# Reshaping an antibody interface on a bacterial peroxiredoxin

The target is a bacterial thioredoxin-dependent peroxiredoxin, an enzyme that reduces peroxides.

Target sequence: MLKPGDPAPDFELPNADFEVTRLADFTGEKNLVLYFYPKDDTPGCTIEALEFSDLLDEFEKLDTDIVGVSRDNCLSHGNFRDKHGLTIRLVSDIDGTLCEDYFVWREKEAHGEKRMGILRSTFIIDKAGKIAHAIYDVKPK

Starting antibody Fv: VH: EVQLVESGGGLVQPGGSLRLSCAASGFTEKSGAMHWVRQAPGKGLEWVGAILISVDESNYADSVKGRFTISADTSKNTAYLQMNSLRAEDTAVYYCARRDWYPRGEEEYYWGQGTLVTVSS VL: DIQMTQSPSSLSASVGDRVTITCRASQVIYKKLAWYQQKPGKAPKLLIYAASRLQSGVPSRFSGSGSGTDFTLTISSLQPEDFATYYCQQLRFGRGTFGQGTKVEIK

Here is the predicted structure of the unmutated complex.
Amino acid sequence: MLKPGDPAPDFELPNADFEVTRLADFTGEKNLVLYFYPKDDTPGCTIEALEFSDLLDEFEKLDTDIVGVSRDNCLSHGNFRDKHGLTIRLVSDIDGTLCEDYFVWREKEAHGEKRMGILRSTFIIDKAGKIAHAIYDVKPK
Amino acid sequence: EVQLVESGGGLVQPGGSLRLSCAASGFTEKSGAMHWVRQAPGKGLEWVGAILISVDESNYADSVKGRFTISADTSKNTAYLQMNSLRAEDTAVYYCARRDWYPRGEEEYYWGQGTLVTVSS
Amino acid sequence: DIQMTQSPSSLSASVGDRVTITCRASQVIYKKLAWYQQKPGKAPKLLIYAASRLQSGVPSRFSGSGSGTDFTLTISSLQPEDFATYYCQQLRFGRGTFGQGTKVEIK
Repeated sequence: MLKPGDPAPDFELPNADFEVTRLADFTGEKNLVLYFYPKDDTPGCTIEALEFSDLLDEFEKLDTDIVGVSRDNCLSHGNFRDKHGLTIRLVSDIDGTLCEDYFVWREKEAHGEKRMGILRSTFIIDKAGKIAHAIYDVKPK
Repeated sequence: EVQLVESGGGLVQPGGSLRLSCAASGFTEKSGAMHWVRQAPGKGLEWVGAILISVDESNYADSVKGRFTISADTSKNTAYLQMNSLRAEDTAVYYCARRDWYPRGEEEYYWGQGTLVTVSS
Repeated sequence: DIQMTQSPSSLSASVGDRVTITCRASQVIYKKLAWYQQKPGKAPKLLIYAASRLQSGVPSRFSGSGSGTDFTLTISSLQPEDFATYYCQQLRFGRGTFGQGTKVEIK
């Protein structure tokens, strides 16, 4: 489990525009809200993404950017973003390494079946690349 | 020295197939996007498709979707364009182009010199 | 599919003129736009990326502006080597759609 003060695990992941996003894009420049969600275009994930998108201007005033992470591929992220008019960046953790490094890849139970999935979580990473806040098991609101 | 070299162009009959190669050398980044762009004689640039090298995800222009396939072999630093069911309108110089991303929003773009594909009876 | 409309399709200009070329996207692409110069028989050469960032080694007389759907390439004082065809390319949506090109010719 990540705690405040821990170095943020590094990443280099593709995004919805077929570009590459790195933690280093933010270190020294901006704080980063890095949030993990289970799957594109589901009700809870859509609500969360819209709420972050609606608040993006307020985060920018605080030198803070927002990146959403799921294991969906880049084309799925593009469709999700464009269907809902999302303004935040979405990155694809296809092999699941980032989810594991942040301890958000967990056993979940749905409809009587157990399977691995992303535990909805939100992290605040400061300009020095350290975890400032780690919020596991976030409820969409 | 960073270099992209296309090969595999030539003359092919309509309905035929051809595979183009784009050999990359001098690149230190393992993440990046390889694009294929074509230009018919006397015409403008037309995007054909792209592949994200590290995750083997690709996208295509509607004009070639279902006929063309982009792949990459990272062990050989080479991207491929497999062209099937070729038509006369596919006649063009084919370029490969690579986009790399660096911290702080910096980007580098690289282009090969092109290889000619002629689709004719 | 996103459409890129480039204007004008051609223009004639003299050395020293200020040249403006526009590009309009059919959907919002934010700053995901590049400008290229192409001379006959050569591969395109990148001038501007991210709408306004000048590529290394490109003369400062080239500049790009715009965000959203409307973009402009400006050559502040046209030089003899600038007679070429210019293309915009959008880079959002996991695609790389080009405009149809603008040919800049000597008057």

Every structure and binding change here comes from a computational model, and none is measured. Numbering runs sequentially along each chain. Antibody residues are labelled heavy or light, and unlabelled ones belong to the target.

The starting design sits across the target's D17–R22 stretch. Heavy CDR-H2 covers P14, F18, C74 and L75, while CDR-H3 runs along E19, V20 and R22 and reaches E29. Heavy R99 and light K32 form salt bridges with E19, light K32 also pairs with D17, and light CDR-L3 meets the helix bearing R81 and D82.

Each step modifies the incumbent, the best design so far, and is judged against it.

## Step 1: heavy W101F

Heavy W101 lies against target F18, E19 and V20, with a backbone hydrogen bond to R22. With phenylalanine there, the design is predicted to bind more tightly and becomes the incumbent.

The smaller ring gives up F18 but keeps the other contacts, and heavy R99 now rests against E19. Phenylalanine may fit this space more easily, though the contacts offer no clear explanation.

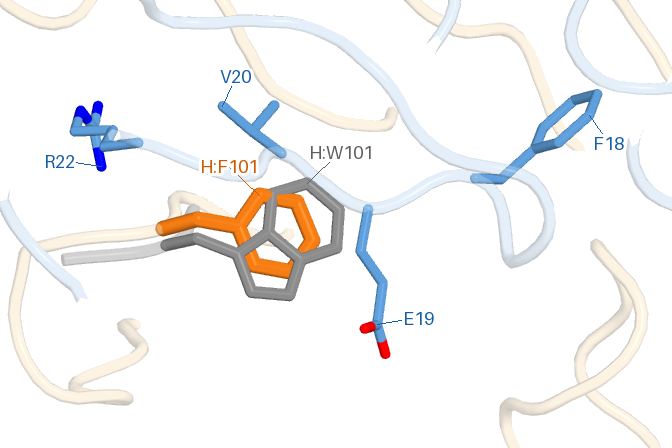
Heavy W101F beside target F18, E19, V20 and R22, with the old side chain gray, the new one orange and the target blue. Throughout, dashed lines are the polar contacts of just the one model drawn; the text goes by what most predictions agree on, which may be fewer bonds.

## Step 2: heavy S58T + P103V + G105R + light Y30W

Heavy P103 rests on target R22 and A24, while the other three residues only graze the target. Computed binding goes down, and the incumbent stays.

Heavy V103 loses both contacts, heavy R105 finds no steady partner, and light W30 settles on T87. Losing proline's packing and rigidity may contribute, but no substitution can be singled out.

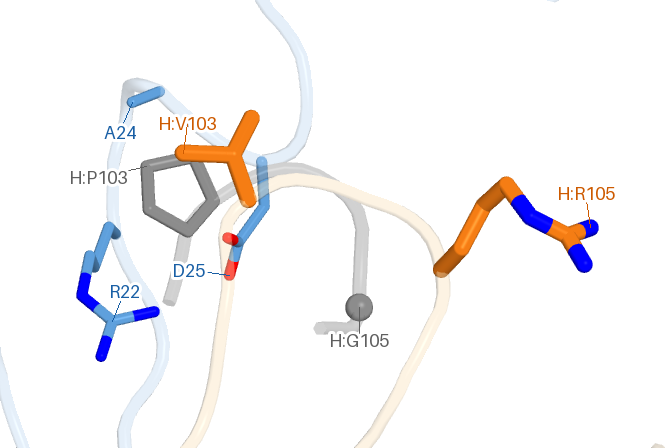
Heavy P103V + G105R near target R22, A24 and D25.

## Step 3: heavy G32D

Heavy G32 only brushes target V20. The aspartate variant scores below the incumbent and is set aside.

Heavy D32 now presses on V20. A carboxylate against a hydrophobic side chain probably sheds water without gaining a polar partner in return.

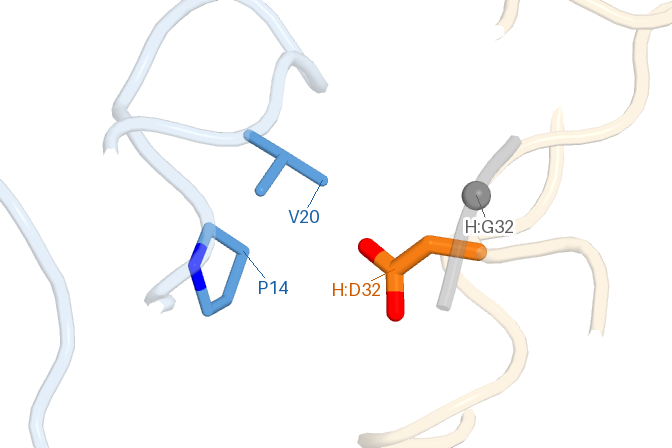
Heavy G32D near target P14 and V20.

## Step 4: light G94R

Light G94 skims target A16, D17 and F18. Arginine here is predicted to bind much more weakly and is dropped.

It makes extensive contacts, including a hydrogen bond to the A16 backbone and a salt bridge with D82. However, it approaches the positive R81, and the heavy chain loses packing on C74, E19 and E29. The long side chain probably wedges into a tight space at the expense of the wider interface.

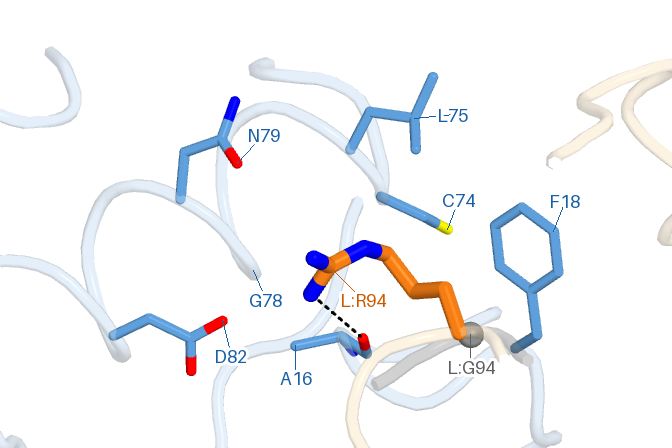
Light G94R among target A16, F18, L75, G78 and D82.

## Step 5: heavy L52I + Y102N + R104F + light G94F

Heavy L52 sits on target P14, F18 and C74, and heavy R104 bonds with D25, T27 and E29. Heavy Y102 and light G94 make only glancing contact. The combination scores far below the incumbent and is discarded.

The model cannot place this variant reliably. Removing the E29 salt bridge and again adding bulk at light 94 are both plausible causes.

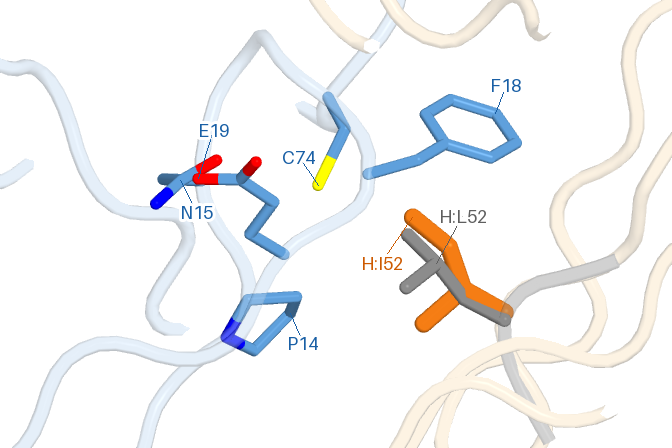
Heavy L52I, laid onto the earlier design's pose, near target P14, F18 and C74.

## Step 6: heavy S31D + L52Y + P103R + light Y30R

Heavy S31 hydrogen-bonds to target E12, heavy L52 covers the F18 patch, heavy P103 lies on R22 and A24, and light Y30 grazes T87. Computed binding falls sharply, so the incumbent stands.

No dependable pose emerges. In the earlier arrangement, heavy D31 would face E12 and heavy R103 would face R22, so charge repulsion may add to any crowding by heavy Y52.

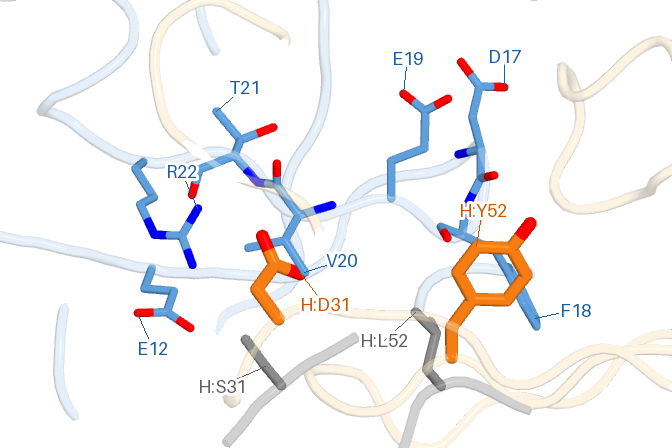
Heavy L52Y + S31D, laid onto the earlier design's pose, near target E12, F18 and V20.

## Step 7: heavy E57A

Heavy E57 lies against target F18, N73, C74 and L75 and hydrogen-bonds to the backbone of the last two. Alanine is expected to hurt greatly and is not kept.

Only a faint contact with F18 survives, while heavy L52 loses C74 and heavy V55 loses I94. The glutamate probably caps the exposed backbone NH groups at the start of this helix, anchoring CDR-H2.

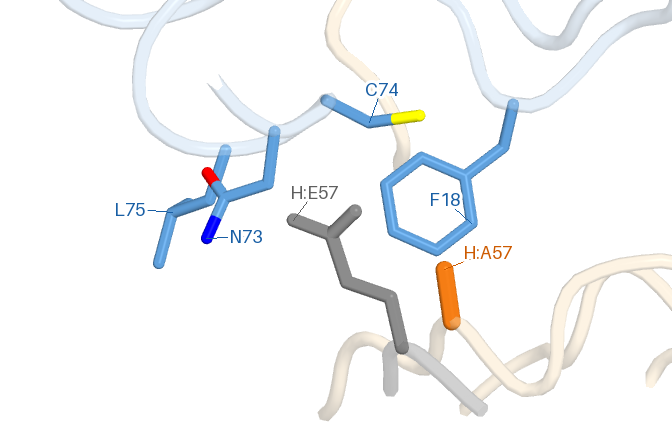
Heavy E57A facing target F18, N73, C74 and L75.

## Step 8: heavy M34L + V55T + S58T + P103Y

Heavy V55 touches target P14 and I94, and heavy P103 touches R22 and A24. Heavy S58 is marginal, and heavy M34 has no stable contact. Computed binding is about unchanged, and the incumbent remains.

Heavy Y103 keeps A24, while heavy T55 loosens its hold on both partners. These positions seem to have some latitude, although opposing effects could be cancelling.

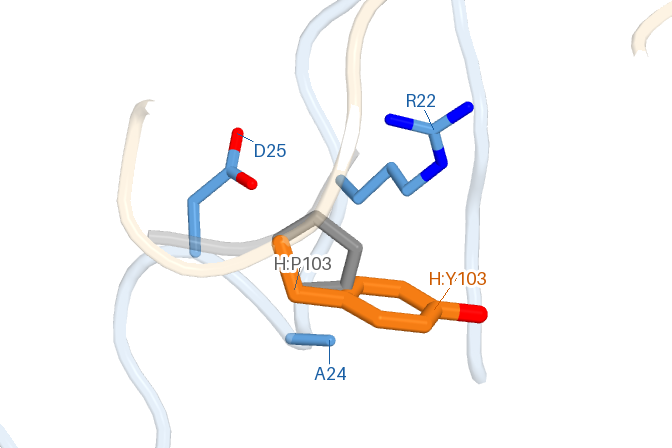
Heavy P103Y beside target R22, A24 and D25.

## Step 9: heavy A33M + L52E + R99K

Heavy A33 just reaches target F18, heavy L52 covers P14, F18 and C74, and heavy R99 pairs with E19. This variant is predicted to bind far worse and is dropped.

The antibody shifts. Heavy E52 bonds to the C74 and L75 backbone, while heavy E57 loses its bond to C74, suggesting that the glutamates compete for one site. Heavy M33 gains packing on F18, but heavy K99 lacks the E19 salt bridge.

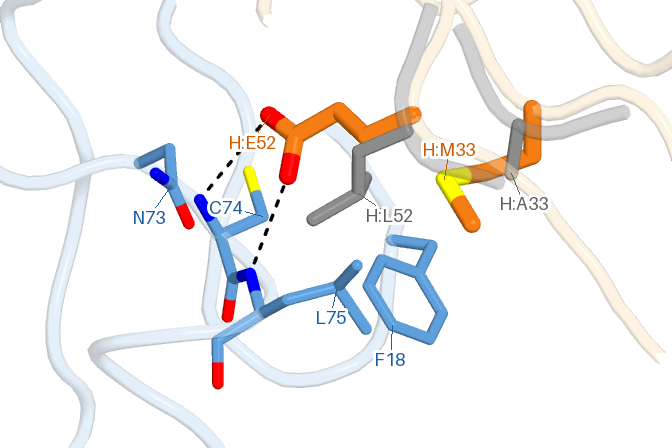
Heavy L52E + A33M near target F18, N73, C74 and L75, with the old binder laid onto the new pose.

## Step 10: heavy Y102F

Heavy Y102 sits at the fringe of target R22 and D25. Phenylalanine scores about level with it, so tyrosine stays.

The contacts remain just as faint, suggesting that the hydroxyl contributes little.

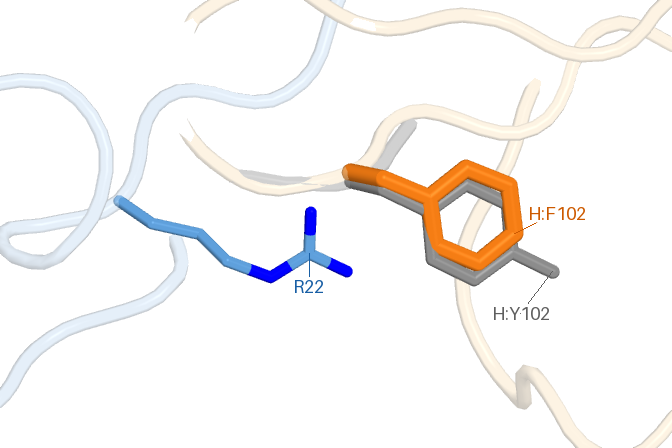
Heavy Y102F near target R22.

## Step 11: heavy L52N + S58L + F101W + P103F

Heavy L52 covers the target's F18 patch, with heavy S58 at its edge. Heavy F101 and P103 line the stretch from E19 to A24. Together the substitutions are expected to hurt badly, and none is retained.

The variant has no reliable placement. It undoes step 1 and puts a polar amide on a hydrophobic patch, either of which could contribute.

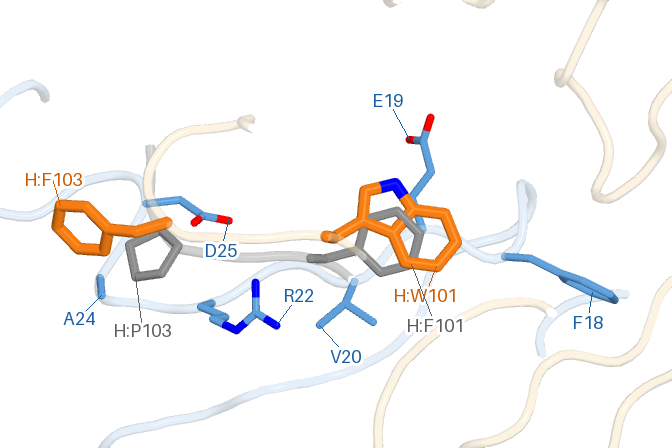
Heavy F101W + P103F along target F18, E19, V20, R22 and A24.

## Step 12: heavy Y102G + R104K + light R92Y + F93N

Heavy Y102 is peripheral, and heavy R104 engages target D25, T27 and E29. Light R92 lies against the similarly charged R81, while light F93 rests on D82 and bonds to D17 through its backbone. Computed binding goes up, making this the new incumbent.

Light Y92 and N93 both hydrogen-bond to R81 and D82, and the D17 bond persists. Heavy K104 bonds to the A24 and T27 backbone. Neutral polar groups plausibly suit the mixed charges of R81 and D82, though the gain belongs to the whole set.

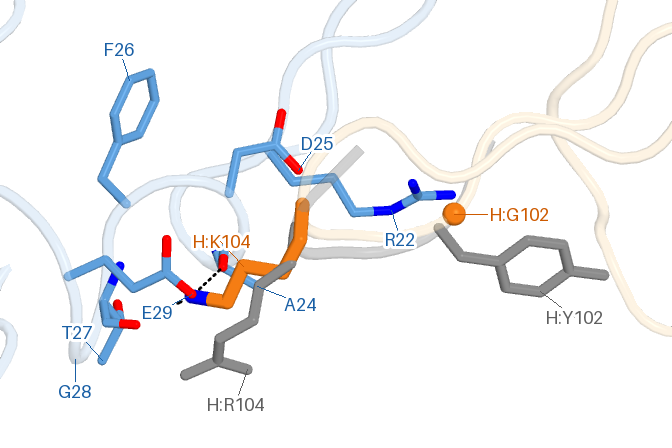
Heavy R104K + Y102G beside target R22, A24, D25, T27 and E29.

## Step 13: heavy L52F + N59M + G102E + light Y92D

Heavy L52 and N59 flank target F18, heavy G102 skirts R22 and D25, and light Y92 bonds with R81 and D82. The variant is predicted to bind much more weakly, leaving the incumbent in place.

Its pose is too uncertain to interpret. Heavy F52 may crowd its site, and the new carboxylates could be repelled by D25 and D82.

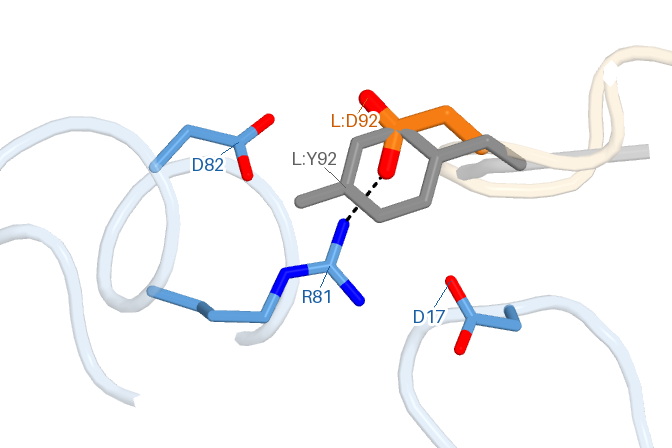
Light Y92D near target D17, R81 and D82.

## Step 14: heavy I53L

Heavy I53 makes no lasting contact with the target. Computed binding hardly moves, and the substitution is not adopted.

Leucine also stays clear of the target, which probably explains the indifference.

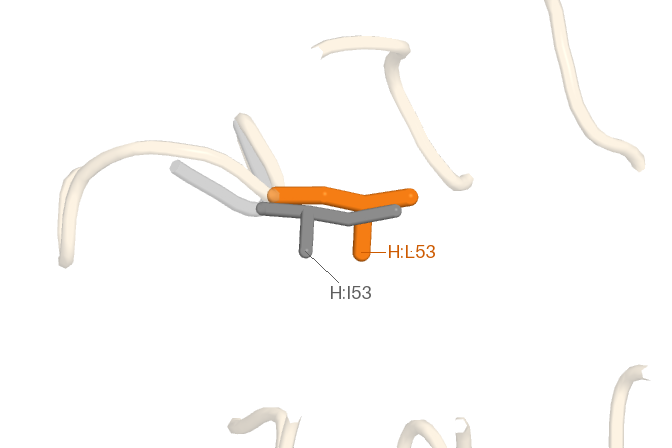
Heavy I53L, with no target residue close enough to draw.

## Step 15: heavy A33V + I53L + V55T

Heavy A33 grazes target F18, heavy I53 lies off the interface, and heavy V55 touches P14 and I94. The trio scores above the incumbent and replaces it.

Heavy V33 packs against F18, heavy T55 keeps I94, and light G94 gains a backbone hydrogen bond with D17. Heavy S31 loses its bond to E12, and heavy N59 leaves F18. Since the other two substitutions appeared in neutral steps, valine filling space beside F18 is the likeliest contributor, but it is never tested alone.

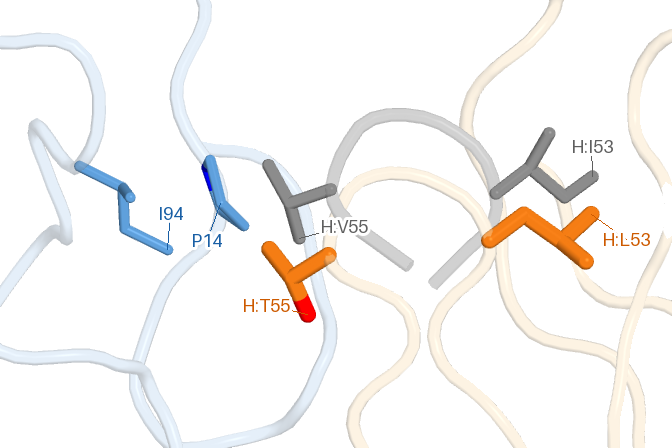
Heavy V55T + I53L near target P14 and I94.

## Step 16: light Y30F

Light Y30 lightly touches target L86 and T87. Phenylalanine is predicted to bind about equally well, so the incumbent holds.

The ring rests on T87 and light N93 picks up G78, but these additions apparently count for little.

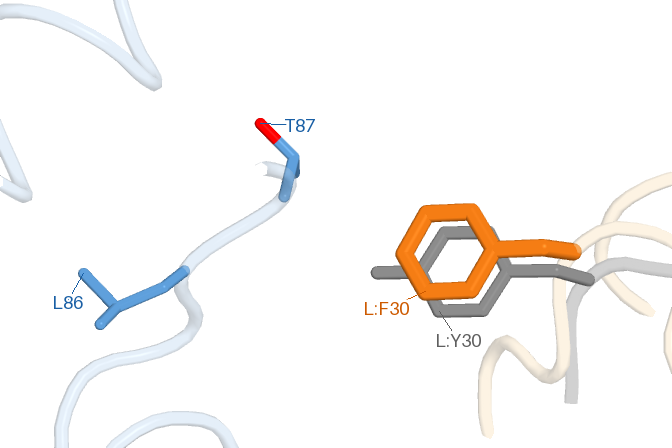
Light Y30F beside target L86 and T87.

## What this target wants

The best design comes from step 15 and carries heavy A33V + I53L + V55T + W101F + Y102G + R104K and light R92Y + F93N. It is predicted to bind far better than the start, with a confidently modelled interface.

Final sequence: VH: EVQLVESGGGLVQPGGSLRLSCAASGFTEKSGVMHWVRQAPGKGLEWVGAILLSTDESNYADSVKGRFTISADTSKNTAYLQMNSLRAEDTAVYYCARRDFGPKGEEEYYWGQGTLVTVSS VL: DIQMTQSPSSLSASVGDRVTITCRASQVIYKKLAWYQQKPGKAPKLLIYAASRLQSGVPSRFSGSGSGTDFTLTISSLQPEDFATYYCQQLYNGRGTFGQGTKVEIK

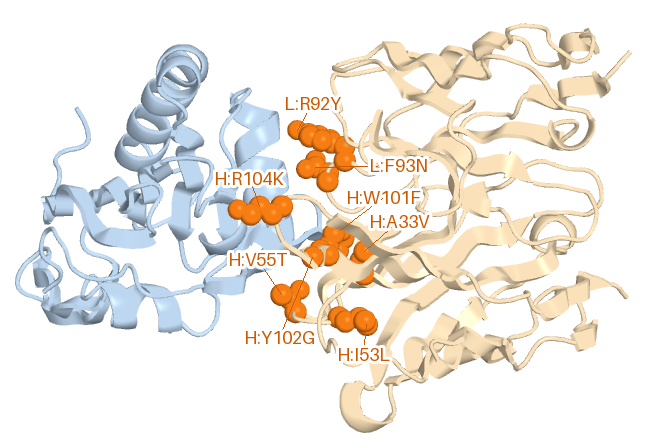
The final complex, with the target pale blue, the antibody pale orange and side chains that differ from the start as orange spheres.

The predictions favor moderately sized hydrophobic side chains around target F18: valine at heavy 33, leucine at heavy 52 and phenylalanine at heavy 101. Every variant replacing heavy L52 scores far lower, although each also carries other substitutions.

Around that core, the clearest anchor is heavy E57 on the C74 and L75 backbone. The favored designs keep positive charges at heavy 99 and light 32 for E19 and D17, and at heavy 104 for E29. The best also offers R81 and D82 neutral hydrogen-bonding partners at light 92 and 93.

The predictions argue against shortening heavy E57 to alanine, placing an acid at heavy 32 against V20, or adding bulk at light 94, where glycine lets the backbone approach D17. Conservative substitutions at heavy 53, heavy 102 and light 30 are expected to change little on their own.